Side-chain changes in a minibinder against a Dyella DUF7716 protein

The starting design is a 63-residue minibinder that lays two helices and their connecting loop against the target, a DUF7716 domain-containing protein from Dyella. All structures here are predicted, and the binding outcomes are computed from them rather than measured.

Target sequence: MSELLTLREAIDAVTDAFDQGDGWDRYAWVYIRGQITEPSCRLYLSHVADEDDALIADHGEALPPFAAQHHLRHFLEAADFAEVLFVHRRHHPSPTLDDLARALDYYRKHDSFLGVPPESL

Starting design: SEERKAILKALLRQLSETMAELRKLSKEAQERFGRGDPVMAILRAQRKEVARRKQEVLREIRQ

Predicted structure:
Amino acid sequence: MSELLTLREAIDAVTDAFDQGDGWDRYAWVYIRGQITEPSCRLYLSHVADEDDALIADHGEALPPFAAQHHLRHFLEAADFAEVLFVHRRHHPSPTLDDLARALDYYRKHDSFLGVPPESL
Amino acid sequence: SEERKAILKALLRQLSETMAELRKLSKEAQERFGRGDPVMAILRAQRKEVARRKQEVLREIRQ
Repeated sequence: MSELLTLREAIDAVTDAFDQGDGWDRYAWVYIRGQITEPSCRLYLSHVADEDDALIADHGEALPPFAAQHHLRHFLEAADFAEVLFVHRRHHPSPTLDDLARALDYYRKHDSFLGVPPESL
Repeated sequence: SEERKAILKALLRQLSETMAELRKLSKEAQERFGRGDPVMAILRAQRKEVARRKQEVLREIRQ
């Protein structure tokens, strides 16, 4: 089912899928409209099969039709999105939604985990 | 040209197959070795490179 999600909804969906062990079979990419750190952002979790139908959007990215229709862009692979959440929660007790948004933003920009030394992974 | 596009489309198919294989390996490695194993970082880097290559090929097809 394709729909735009809030950050909380996307976090919950990804966490549930990867905790249950079917995330790799279910989700391919997280797409975003807006900034991850802003409450108005909206996210789309593509299923693996959706990626077979990619179209070139006006801005030059190849996107699944739903992502193109809603003017989204690639944010992170779903597995990487899940990994950021897992690592951050493991190293930072009781993170707020804003804390998780900052961790995701940091990873997207730096390809590394906010506040986690490499040796701690 | 149509010949250039045919070559690029064949390359796109190969990259898509490679991505599917890398995801399968990533799932198996995560189950077998755990999220912290160094092989997970290697596979992640490979998936990122394949994804980057796919975007390049798709842009070339548009031209």

Helix 1 gathers around target W24: binder R23, S26 and K27 lie against it, and Q30 hydrogen-bonds to it. R23 also bonds to the backbone of target W24 and Y27, while K27 pairs with target D25. In the loop, R35 rests on target E83 and F86.

Helix 2 brings R44, R47 and K48 to an acidic patch formed by target E77, D80 and D111. Further along, A51 meets target W29, Q55 and L58 meet target A62, and R62 reaches target I56. Each candidate is made from and compared with the best design so far, called the parent.

(1) For the R47K variant, the predicted strength of binding shrinks sharply. In helix 2, arginine lies against target W24 and forms salt bridges with both E77 and D80, whereas lysine keeps only E77. Helix 1 also loses contacts with target W24 and D25. The broad guanidinium group probably spans the two acids as a single amine cannot. The parent keeps R47.

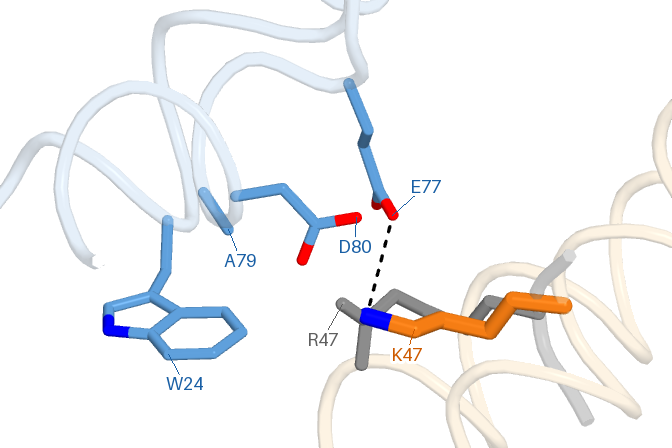
R47K beside target W24, E77, A79 and D80, with the old side chain gray, the new one orange and target residues blue. The close-ups each come from a single predicted structure, whose polar contacts are dashed; the description keeps to bonds found in a majority of the models.

(2) L58I leaves the modelled hold on the target about as it was in the parent. Late in helix 2, leucine touches target A62, and isoleucine reaches target I56 as well. Either aliphatic shape seems to suit this nonpolar spot, and the change is not kept.

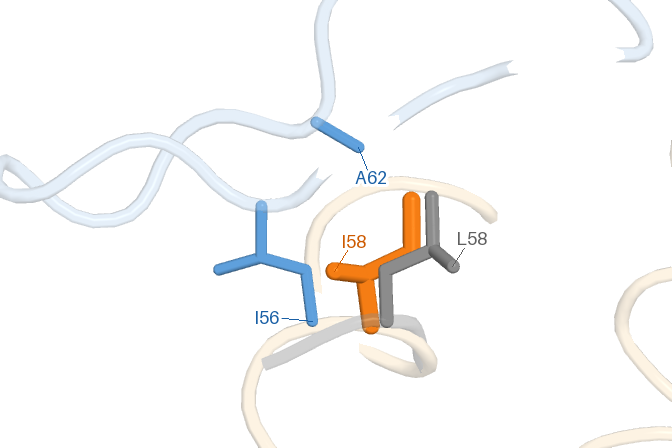
L58I beside target I56 and A62.

(3) Put simply, R44Y/R47Y is predicted to make this binder stick far less tightly. The parent's two helix 2 arginines face target D80, with R47 also engaging target E77 and W24. The candidate cannot be placed reliably, so its contacts are unknown. Losing positive charge at an acidic patch is a plausible cause, and the pair is dropped.

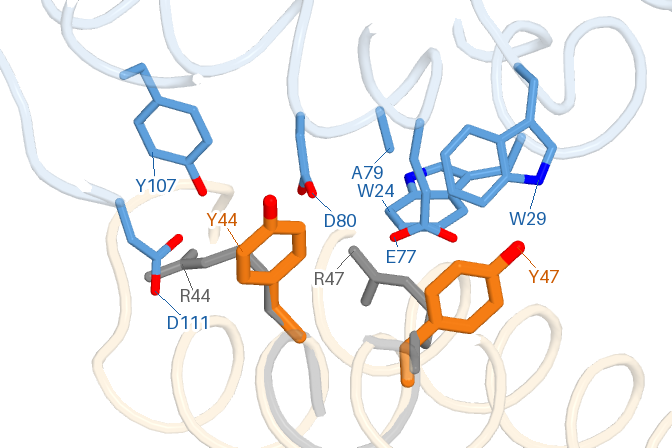
R44Y/R47Y overlaid on the parent's pose, near target W24, E77, D80, Y107 and D111.

(4) Carrying L25I, the binder is expected to attach more firmly. Neither side chain at this helix 1 position makes steady contact with the target. Elsewhere, L58 gains packing against target A54, and K27 loses its packing against target D25. The effect may be indirect, as the contacts do not clearly explain it. This candidate becomes the parent.

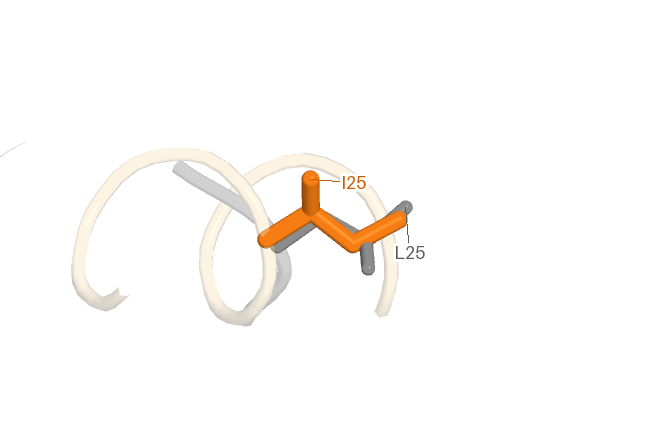
L25I, with no target residue near enough to be drawn.

(5) For the Q55H variant, computed binding strength falls steeply. Glutamine in helix 2 rests against target A62 and hydrogen-bonds to its backbone, while histidine lies against target H74 instead. New contacts from R23 to target E77 and from K48 to target Y107 do not compensate. The flexible amide appears to reach a backbone partner that the ring misses, and Q55 stays.

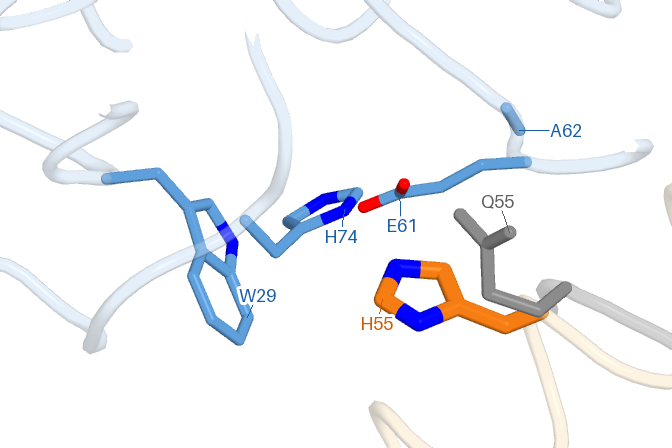
Q55H among target W29, E61, A62 and H74.

(6) S26Y leaves the predicted hold looser than the parent's. Tyrosine preserves this helix 1 position's contact with target W24 and adds a hydrogen bond to target E83. However, R23 loses its bonds to the backbone of target W24 and Y27, and K27 loses its salt bridge to target D25. The bulky ring may displace the helix, and serine is retained.

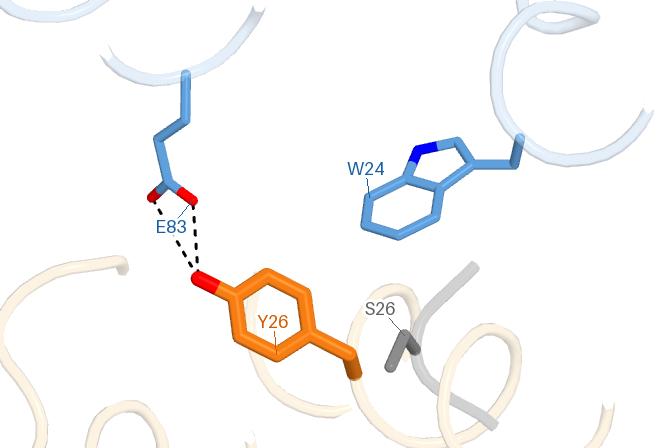
S26Y beside target W24 and E83.

(7) Put simply, R35K makes the modelled binder stick more tightly. Lysine in the loop still lies against target E83 and F86 but gives up the salt bridge to E83. Binder R44 now pairs with that acid and meets target Y107, while Q30 settles against target W24. The gain may come from these neighbouring adjustments. R35K is carried forward.

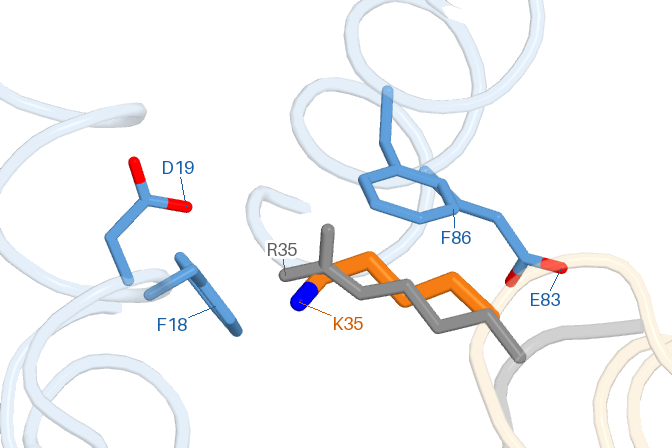
R35K near target F18, D19, E83 and F86.

(8) Carrying S26L/Q55L, the binder is expected to attach far less firmly. In the parent, S26 touches target W24 and Q55 bonds to the backbone of target A62. No dependable placement emerges for the candidate. A leucine side chain cannot make that hydrogen bond, though extra bulk at position 26 may also contribute. Neither change is kept.

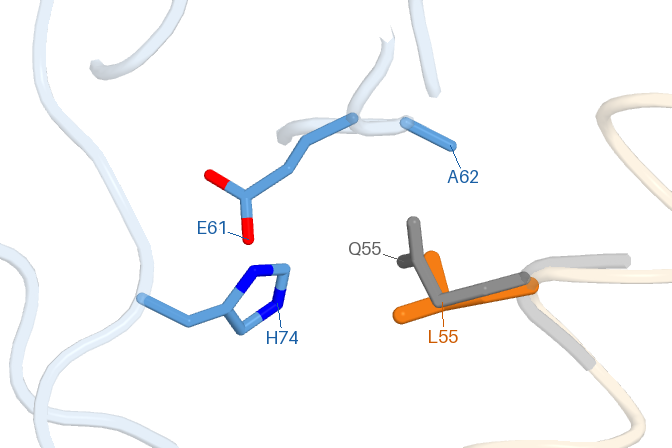
Q55L overlaid on the parent's pose, near target E61, A62 and H74.

(9) For the Q55S variant, the predicted strength of binding shrinks greatly. Serine only grazes target I56 and A62, and the backbone hydrogen bond disappears. Binder L58 shifts from target A62 to target L55 and I56, and A51 leaves target W29. Polarity alone seems insufficient without glutamine's reach, and the parent stands.

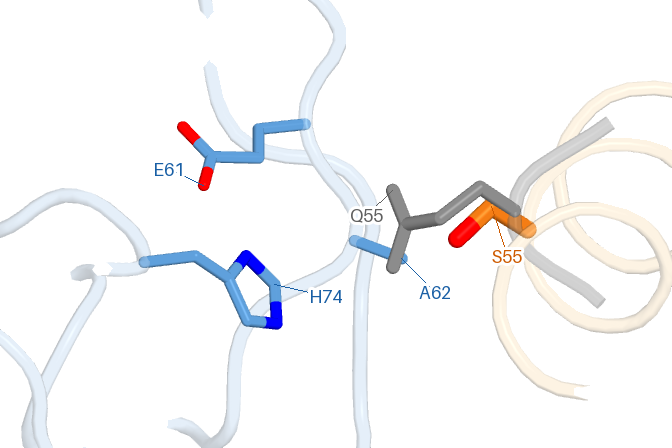
Q55S near target E61, A62 and H74.

(10) K35F/R62L leaves the computed hold tighter than the parent's. In the loop, phenylalanine adds target F18 and A82 to the existing E83 and F86 contacts, along with a backbone hydrogen bond to target R90. At the end of helix 2, leucine trades arginine's bond to the backbone of target A54 for packing across target A54, L55 and I56. Both changes plausibly bury more nonpolar surface, but their contributions are not separated. Both enter the parent.

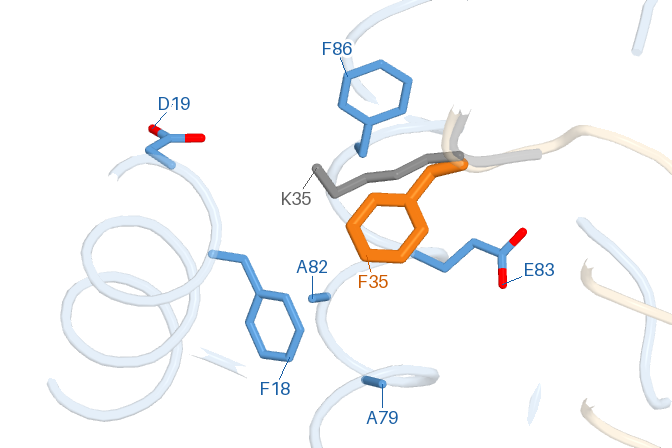
K35F among target F18, A82, E83 and F86.

(11) Put simply, F35H/R47N is predicted to make the binder stick much less tightly. Histidine hydrogen-bonds to target E83 but loses target F18, A82 and R90. Asparagine scarcely reaches target E77 and forfeits both of arginine's salt bridges. The R47K result suggests that position 47 could account for much of the loss, although this pair does not isolate it. The parent is unchanged.

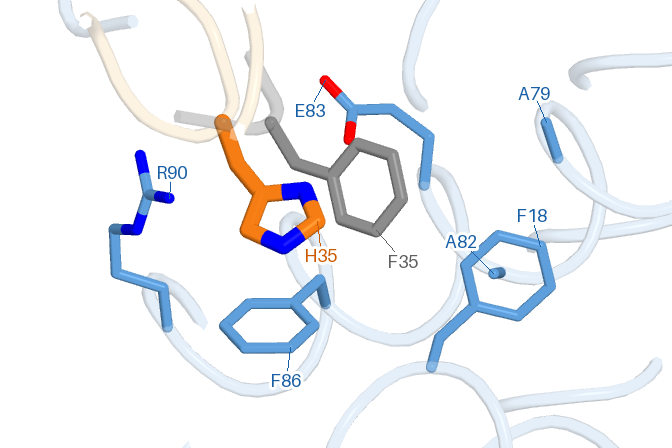
F35H among target F18, A82, E83, F86 and R90.

(12) Carrying F35P, the binder is expected to attach with about equal firmness. Proline gives up target F18 and A82 but preserves the packing against target E83 and F86 and the backbone bond to target R90. Binder Q30 also regains packing against target W24. An aromatic ring thus appears dispensable in this loop, though F35 remains in the parent.

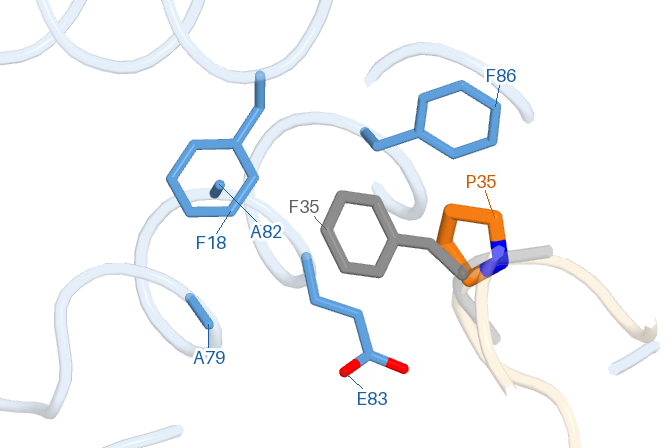
F35P near target F18, A82, E83 and F86.

(13) For the R47N/Q55F variant, modelled binding strength drops sharply. These helix 2 changes remove both the charge that pairs with target E77 and D80 and the amide that bonds to target A62. The candidate's position on the target is uncertain, so this explanation rests on the parent's contacts. The pair is set aside.

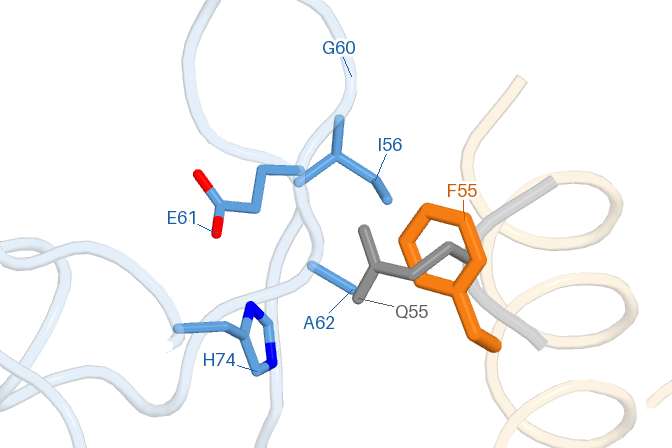
Q55F near target I56, E61, A62 and H74.

(14) F35Y/Q55R leaves the predicted hold far looser than the parent's. Tyrosine retains target E83, F86 and R90, much as proline does. Arginine loses target A62 and merely brushes target W29 and H74, while L58 and L62 lose packing against target A62 and A54, respectively. Q55R is the likelier cause, given the single changes at that position. Neither change is adopted.

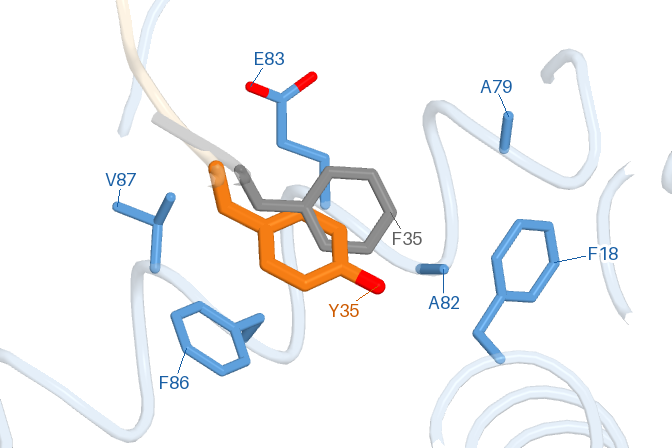
F35Y near target F18, A82, E83, F86 and V87.

(15) Put simply, R59K is predicted to make the binder stick much as before. Both side chains lie against target I56 from helix 2, probably through the aliphatic stem that they share. The parent keeps R59.

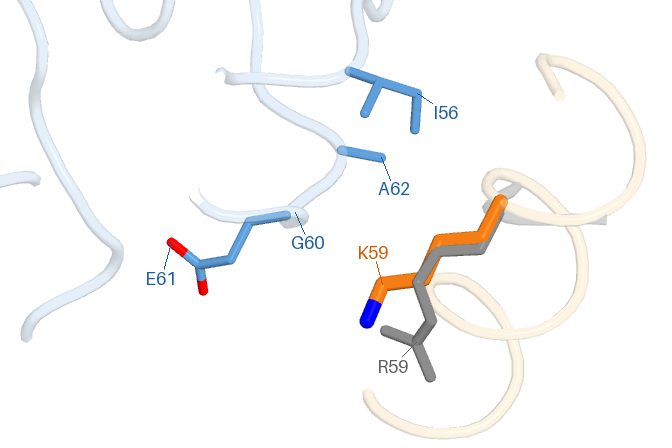
R59K near target I56, G60, E61 and A62.

(16) Carrying R44H, the binder is expected to attach about as firmly as the parent. Both residues lie against target D80 and Y107 from helix 2. Histidine lacks arginine's salt bridge to target D111 but hydrogen-bonds to all three residues, which may offset the loss. R44 is retained.

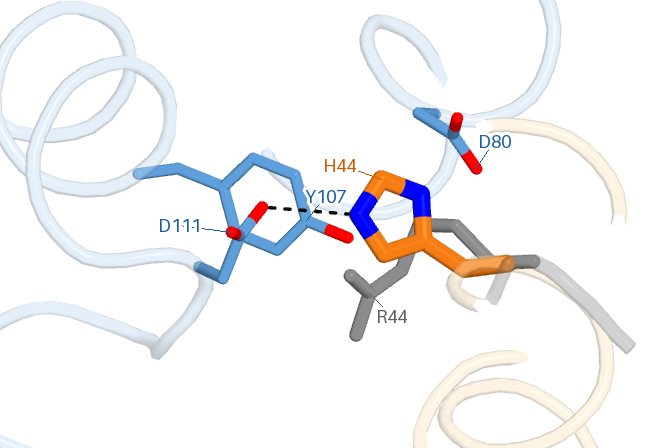
R44H beside target D80, Y107 and D111.

The best design overall is candidate 10, which differs from the start by L25I/R35F/R62L. Its predicted binding is far better than the starting design's, and its interface is modelled with confidence.

Final design: SEERKAILKALLRQLSETMAELRKISKEAQERFGFGDPVMAILRAQRKEVARRKQEVLREILQ

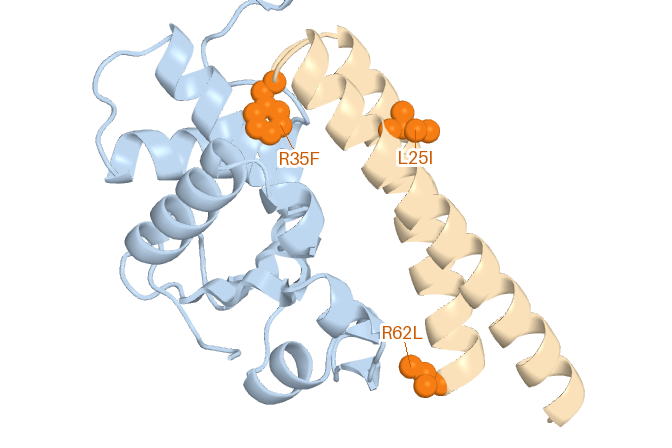
The final complex, with the target pale blue, the binder pale orange and side chains that differ from the start shown as orange spheres.

For this target, the predictions favor two anchors on helix 2: arginine at 47, spanning target E77 and D80 beside W24, and glutamine at 55, bonded to the backbone of target A62. Every candidate that replaces either fares far worse, even with lysine at 47. On helix 1, they favor isoleucine over leucine at 25 and a small residue at 26, where bulk appears to disturb the polar contacts of R23 and K27.

Around these anchors, the predictions favor nonpolar packing: phenylalanine or proline at 35 against target E83 and F86, together with leucine at 62 against target A54, L55 and I56. They allow arginine or histidine at 44, leucine or isoleucine at 58, and arginine or lysine at 59. The changes to avoid are those that crowd target W24 or sacrifice either anchor, even when they add contacts elsewhere.